# Substitutions in a helical minibinder against the RCK domain of RB4869

The starting design was a 77-residue minibinder that laid its second and third helices across the strands and adjoining loops of its target, the RCK C-terminal domain of the uncharacterized transporter RB4869 from Rhodopirellula baltica. All structures and outcomes described here were computed, and none was measured at the bench.

Target sequence: GQSSAEIAESNSIGRRVVRIANPVVSGKRPSDIVAFADSPCQMSRVQREGRWRPTPPDYQFEIGDDVMLVGGASEIRRVSETLGE

Starting design: KDFDGPIKELEKALKGLKAEGVDDKAPKILIRFMELLIKKAKKSDDPDESFDLASAVAQLAPKAPKAVKKAKARAAQ

Backbone model:
């Protein structure tokens, strides 16, 4: 069977949809947000007006967007708190 | 899976980066994270999950070689 370390590492990666609600991040890029820039956490998709699309390379946060975060549980939690979970 | 080809190319690049054996925290964290993403993407039966994981690997792919290069420059000083 798989080693305990392999199972733990594999199970630590997750995805979470987060609604952008913190006005502090509005208009900023992910690279401008310390909690995000210092994290390996990535955004794979964004939803605006009911349409999911791949995150554009020049994405800027807007209140009301949903974003799909990909990363470890602690990274996702930390980034989510910043974005306005 | 629709993403098997791109994932295999990223796996090859990742193996090359690991083989360089850089003893620096920054590239090691990125390399390990990419390994975990690839492992999960290969095991996933969910196309949306596979897309999300592959997209994350693709977003990280240009960052890992840069981190290795910076680590080598630091070690050479």
């Amino acid at each position: 069977g798989q080693s305990s370390a392999e199972i733990a590492e594999s199970n630590s990666i997750g995805r979470r949809v987060v609604r952008i609600a913190n006005p502090v991040v509005s208009g900023k890029r992910p690279s401008d947000i310390v909690a995000f820039a210092d994290s390996p956490c990535q955004m794979s998709r964004v939803q605006r007006e009911g349409r999911w699309r791949p995150t554009p390379p020049d994405y800027q946060f807007e209140i009301g967007d949903d974003v799909m975060l990909v990363g470890g549980a602690s990274e996702i939690r930390r980034v989510s708190e910043t974005l306005g979970e | 899976k629709d993403f098997d080809g791109p994932i295999k190319e990223l796996e090859k690049a990742l193996k090359g980066l690991k083989a360089e054996g850089v003893d620096d925290k920054a590239p090691k964290i990125l390399i390990r994270f990419m390994e975990l993403l690839i492992k999960k993407a290969k095991k996933s039966d969910d196309p949306d999950e596979s897309f999300d994981l592959a997209s994350a690997v693709a977003q990280l792919a240009p960052k890992a070689p840069k981190a290795v290069k910076k680590a080598k420059a630091r070690a050479a000083q």

On binder helix 2, F33, L36, L37 and K40 gathered around the target's loop residue I13. Helix 3 covered the strands, where its D52 paired with target R15 and R45, F51 lay against target R45 and P54, and Q59 hydrogen-bonded to the backbone of target M43.

## F33H/D48Q

Binder F33 rested on target I13, P40 and G71, while D48, on helix 3, only grazed target R15 and R45. The modelled interface improved, and this mutant became the best design so far. H33 kept P40 and G71 but let go of I13, and Q48 settled against R45 with a hydrogen bond. Glutamine's extra reach may have helped, although neither substitution was tested alone.

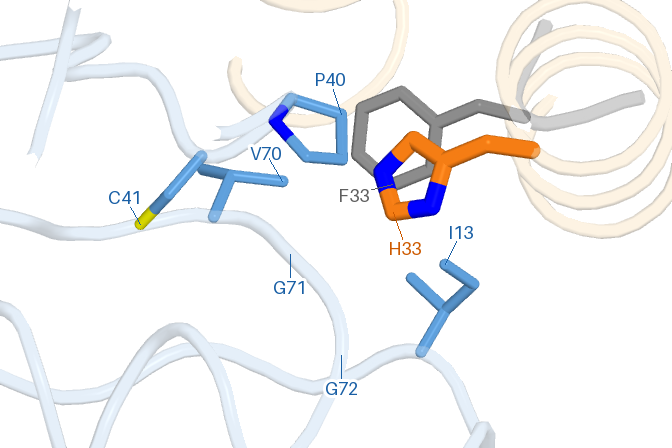
F33H beside target I13, P40 and G71, with the old side chain gray, the new one orange and target residues blue. In every panel, a dashed line is a polar contact in that particular model; the description keeps to bonds found in a majority of the models.

## A26K/P65G/K70E

Binder A26 on helix 2, and P65 and K70 on helix 3, had no lasting contact with the target. The mutant was predicted to bind better, and all three substitutions were carried forward. K26 just reached target D38, while G65 and E70 stayed clear. Charge attraction to D38 could have contributed, as could changes within helix 3.

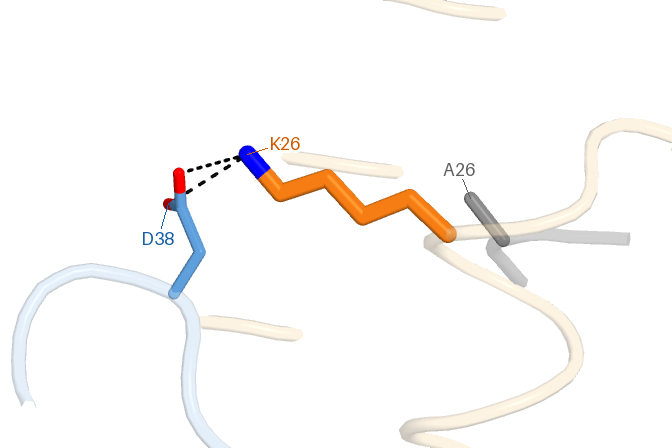
A26K near target D38.

## E49Y/F51L/D52Y

On binder helix 3, E49 leaned on target R15, F51 covered target R45 and P54, and D52 bridged both arginines while hydrogen-bonding to target S44. The modelled interface deteriorated sharply. The binder could no longer be placed reliably, plausibly because a bulky, neutral tyrosine could not replace a carboxylate between two positive charges.

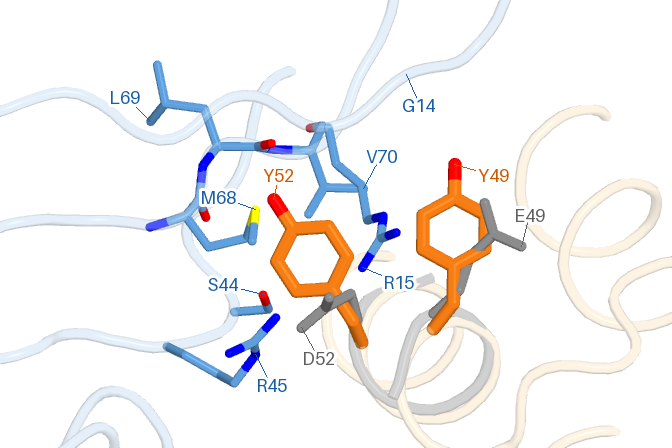
D52Y and E49Y laid onto the earlier design's pose, with target R15, S44 and R45.

## L36V/E49R/D52E

Binder L36 touched target I13, E49 lay against target R15, and D52 held target R15, S44 and R45. This combination was predicted to be severely damaging, and no dependable binding position emerged. Glutamate kept the charge at 52 but may have been too long, and R49 may have repelled R15.

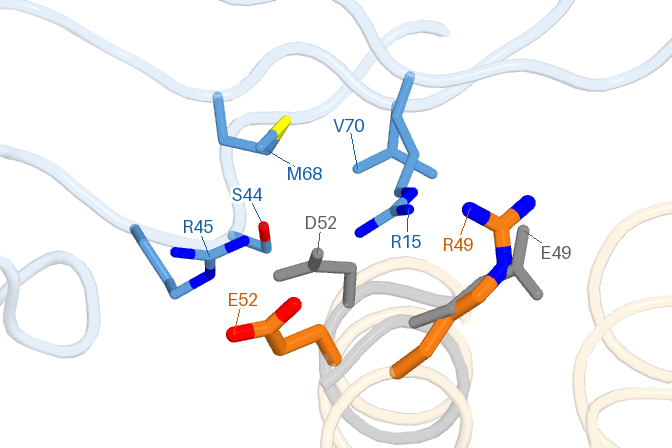
D52E and E49R superimposed on the earlier pose, beside target R15, S44 and R45.

## K40N/F51R/A56I

Binder K40 lay along target I13 and hydrogen-bonded to its backbone, F51 met target R45 and P54, and A56 sat against target Q42 and V70. The mutant was predicted to bind far worse, with its placement left uncertain. Isoleucine may have crowded a space suited to alanine, while R51 would have put a positive charge next to R45.

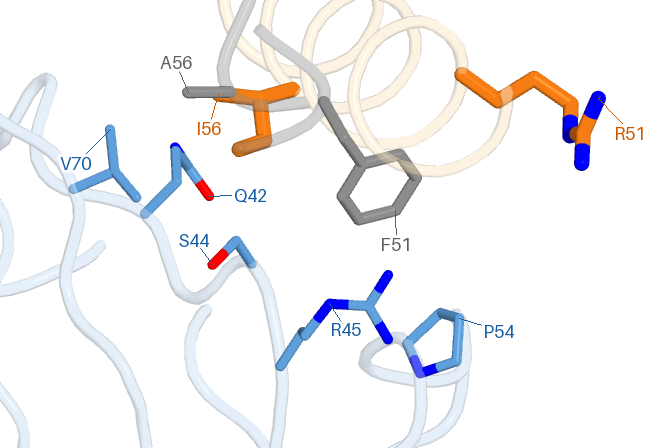
A56I and F51R with target Q42, R45, P54 and V70.

## L37G/A41L/V68I

Of these binder residues only L37 touched the target, at I13; A41 on helix 2 and V68 on helix 3 stood apart. Together the substitutions were predicted to be advantageous, giving a new best design so far. G37 scarcely reached I13, and L41 and I68 stayed off the target. Binder H33 regained I13, while K40 kept only its backbone hydrogen bond there. The helices may have repacked, but the contacts offered no clear explanation.

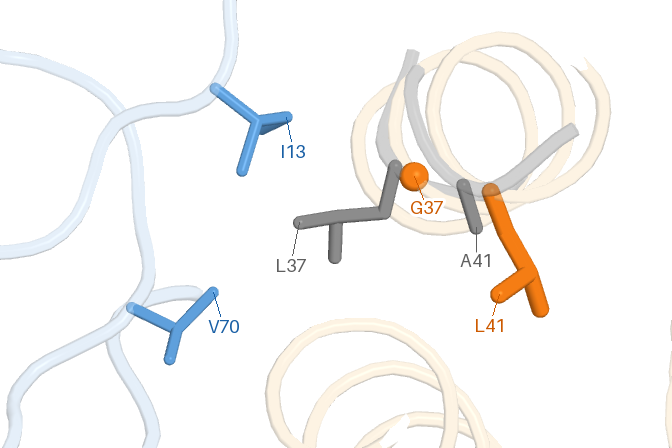
L37G and A41L with target I13 and V70.

## R32G/Q48L/S55L

Binder R32 had no regular partner, Q48 rested on target R45, and S55 touched target S44. The substitutions were predicted to be tolerated, without a gain, and were not kept. L55 added target P54, but L48 only brushed the arginines. Elsewhere, binder K40 packed against target I13 again and F51 lost a contact with S44, so gains and losses may have cancelled.

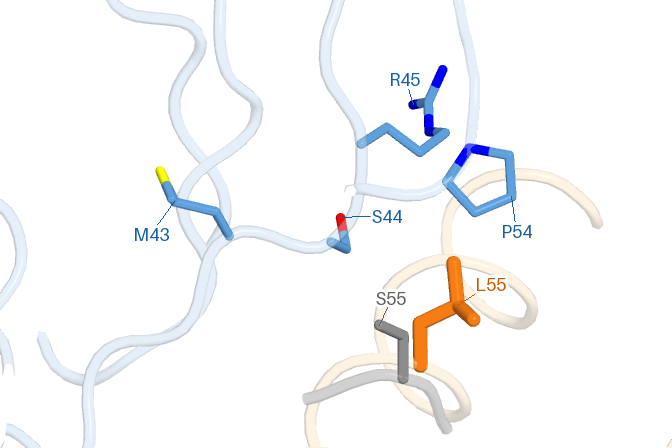
S55L beside target S44 and P54.

## H33L/E49Q/L60A

Binder H33 lay on target I13 and P40, E49 on target R15, and L60 on target P40 and Q42. Predicted binding was about the same, and the best design so far stood. L33 retained only P40 and A60 only Q42, perhaps offset by new hydrogen bonds from binder R32 to target N11 and binder K63 to Q42. Q49 still touched R15, suggesting that a charge at 49 was dispensable.

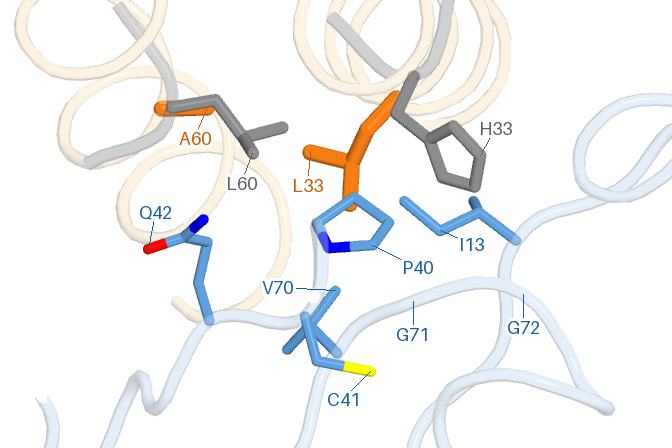
H33L and L60A with target I13, P40 and Q42.

## K26L/H33L/Q59V

In the best design so far, binder K26 formed a salt bridge with target D38, H33 touched target I13 and P40, and Q59 lay on target Q42 while bonding to the M43 backbone. The modelled interface deteriorated greatly. L33 kept P40 and V59 kept Q42, but the salt bridge and backbone bond vanished, and binder S55 left target S44. Since H33L had appeared in a tolerated mutant, the two lost polar links were the likelier cause.

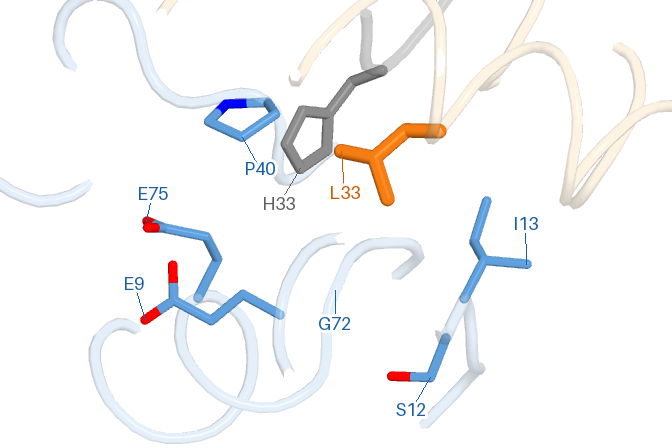
H33L among target S12, I13 and P40.

## L30D/E49Q/K63E

Binder L30 sat on target P40 and E49 on target R15, while K63 touched target Q42 and hydrogen-bonded to the backbones of target F36 and S39. The mutant was predicted to bind much worse and had no trustworthy pose. Glutamate cannot donate hydrogen bonds to backbone carbonyls, and aspartate is a poor partner for a proline ring, so either new acid could have been responsible.

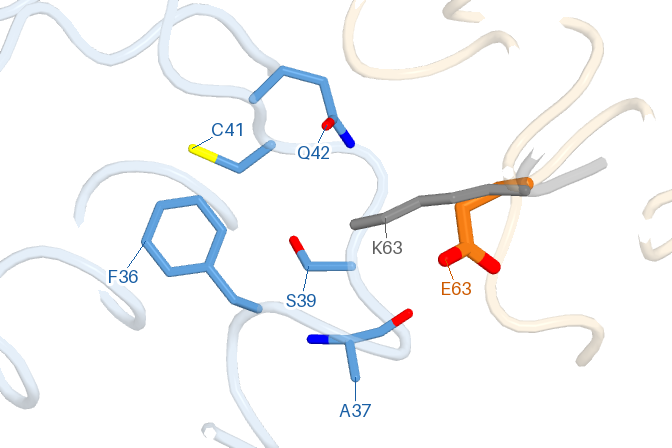
K63E laid onto the earlier pose, near target F36, S39 and Q42.

## I29V/Q48V/Q59I

Binder I29 contacted target P40, Q48 contacted target R45, and Q59 engaged target Q42 and the M43 backbone. These substitutions were predicted to be damaging. Both valines hardly reached their partners, I59 kept Q42 without the hydrogen bond, and binder F51 and S55 came off target S44. As with valine at 59, losing the amide may have loosened helix 3.

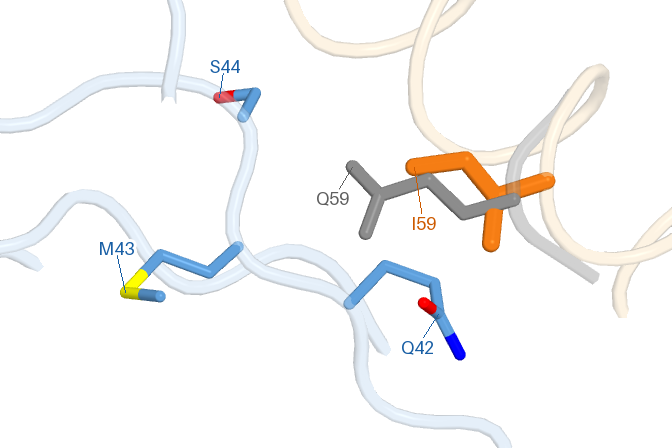
Q59I beside target Q42, M43 and S44.

## L30E/D52N/Q59K

Binder L30 packed against target P40, D52 paired with target R15 and R45, and Q59 bonded to the backbone of target M43. The modelled interface deteriorated severely, leaving the binder's position unresolved. Asparagine has aspartate's size but cannot form its salt bridges, a plausible cause, although the other two substitutions also altered contacting residues.

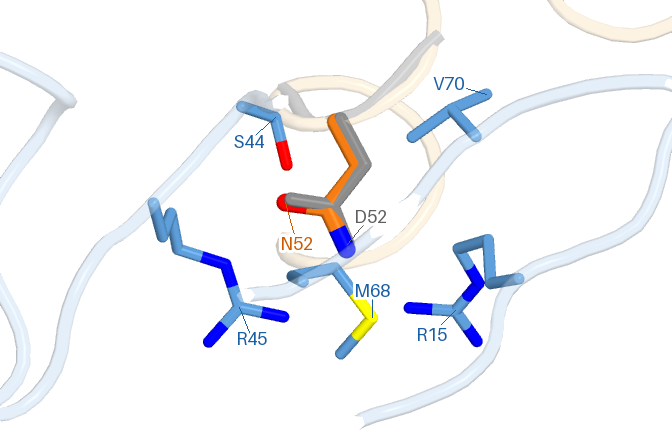
D52N superimposed on the earlier pose, with target R15, S44 and R45.

## I29Y/D52Y

Binder I29 rested on target P40, and D52 sat among target R15, S44 and R45. The double mutant was predicted to bind far worse. It could not be positioned with confidence, like every earlier mutant lacking D52. That pattern pointed to the aspartate, though a large ring at 29 may have added crowding.

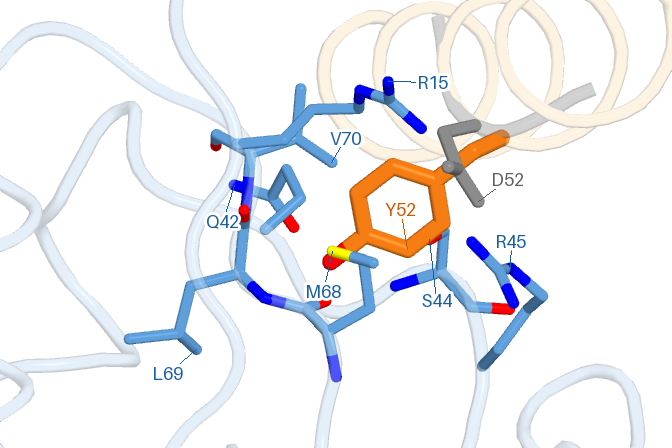
D52Y laid onto the earlier pose, among target R15, S44, R45 and V70.

## K40F/K63R

Both binder lysines hydrogen-bonded to the target backbone, K40 at I13 and K63 at F36 and S39. The pair was predicted to be tolerated, with little change, and was not adopted. F40 lay on target S12 and I13, while binder H33 and L36 lost I13. R63 bonded to the backbones of target A37 and S39, suggesting that another long, positive donor could serve this stretch.

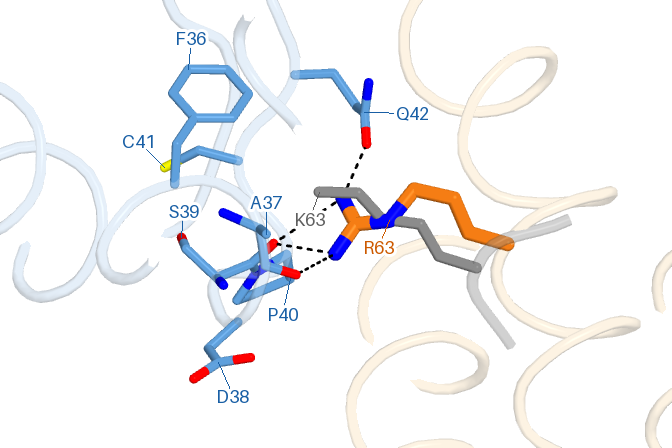
K63R with target F36, A37 and S39.

## R32N/E49A/F51V

Binder R32 made no consistent contact, E49 touched target R15, and F51 spread over target S44, R45 and P54. The modelled interface deteriorated. N32 skimmed target Q2 and S10, and A49 still met R15, but V51 lost all steady contact. Valine was probably too short to replace the aromatic ring.

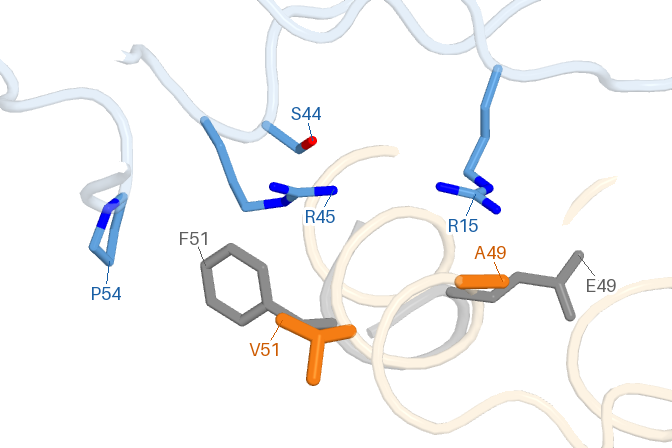
F51V and E49A with target R15, S44, R45 and P54.

## K40F/F51L

Binder K40 bonded to the backbone of target I13, and F51 covered target S44, R45 and P54. Replacing both was predicted to be highly damaging, and no reliable pose remained. K40F had been tolerated alongside K63R, so suspicion fell on F51L. The contacts did not explain why this mutant fared worse than the one carrying V51.

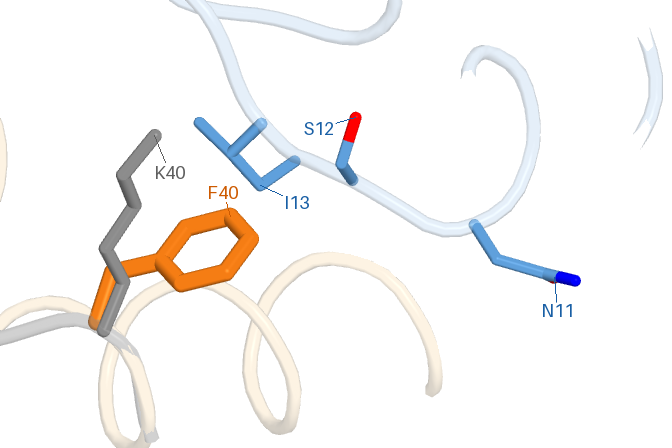
K40F superimposed on the earlier pose, beside target N11, S12 and I13.

## E49I/A56S/K63Q

Along binder helix 3, E49 met target R15, A56 met target Q42 and V70, and K63 bonded to the target backbone at F36 and S39. The mutant was predicted to bind much worse, with no convincing placement. A hydroxyl against nonpolar V70 or the loss of charge at 63 might have been at fault, but the effects could not be separated.

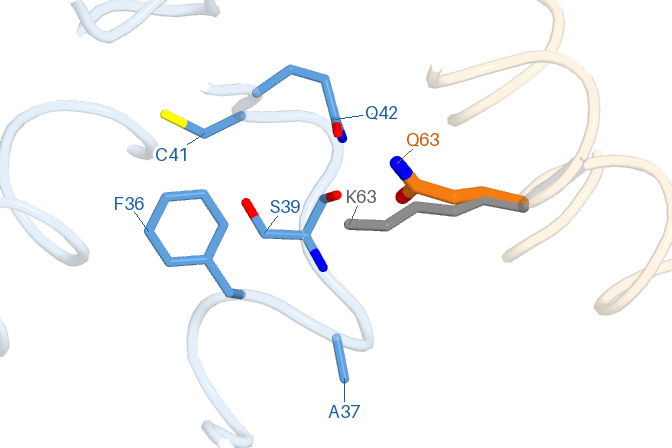
K63Q laid onto the earlier pose, near target F36, S39 and Q42.

## L53A/L60E/K63E

Binder L53 lightly touched target I13 and V70, L60 lay on target P40 and Q42, and K63 held the target backbone at F36 and S39. The modelled interface deteriorated steeply, and the pose became unreliable. Two acids near P40 and the backbone carbonyls were probably unfavorable, and trimming L53 may have weakened the binder's own packing.

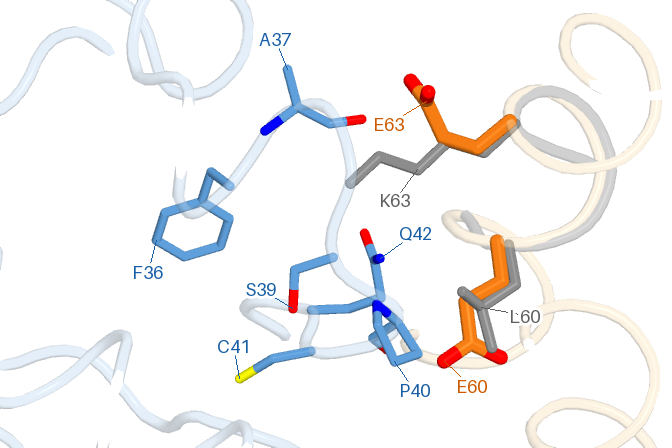
K63E and L60E superimposed on the earlier pose, with target F36, S39, P40 and Q42.

## The final design and what the target wants

The best design overall came from the L37G/A41L/V68I mutant, which also carried F33H/D48Q and A26K/P65G/K70E. It was predicted to bind far better than the start, with a confidently modelled interface.

Final design: KDFDGPIKELEKALKGLKAEGVDDKKPKILIRHMELGIKKLKKSDDPQESFDLASAVAQLAPKAGKAIKEAKARAAQ

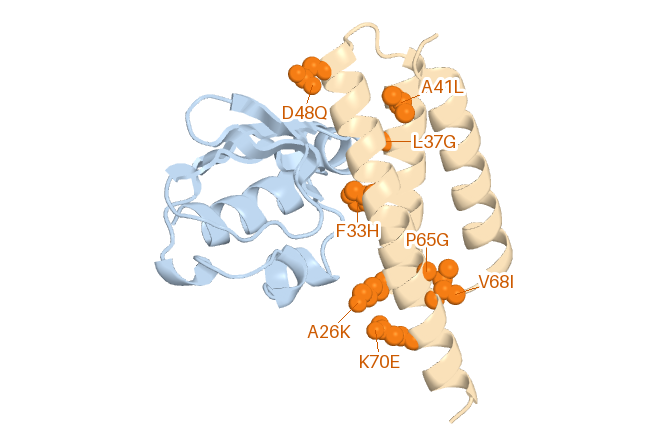
The whole final complex, with the target pale blue, the binder pale orange and side chains that differ from the start as orange spheres.

Because substitutions always came in groups, the preferences at single positions remained inferences. Along helix 3, the predictions favored aspartate at binder position 52, between target R15 and R45; phenylalanine at 51, over target R45 and P54; a small alanine at 56, against target Q42 and V70; and glutamine at 59, bonded to the backbone of target M43.

Around the target's F36 to P40 stretch, they favored lysine or arginine at binder position 63 to meet the backbone, lysine at 26 opposite target D38, and nonpolar side chains at 29, 30 and 60 against target P40. Histidine at 33 and glutamine at 48 arrived with a predicted gain, but these positions, like 32, 40, 49 and 55, accepted alternatives in some combinations.

The predictions disfavored mutants that changed the length or charge of binder D52, removed the ring of F51 or the amide of Q59, made position 56 bulkier or polar, or placed acids at 30, 60 or 63.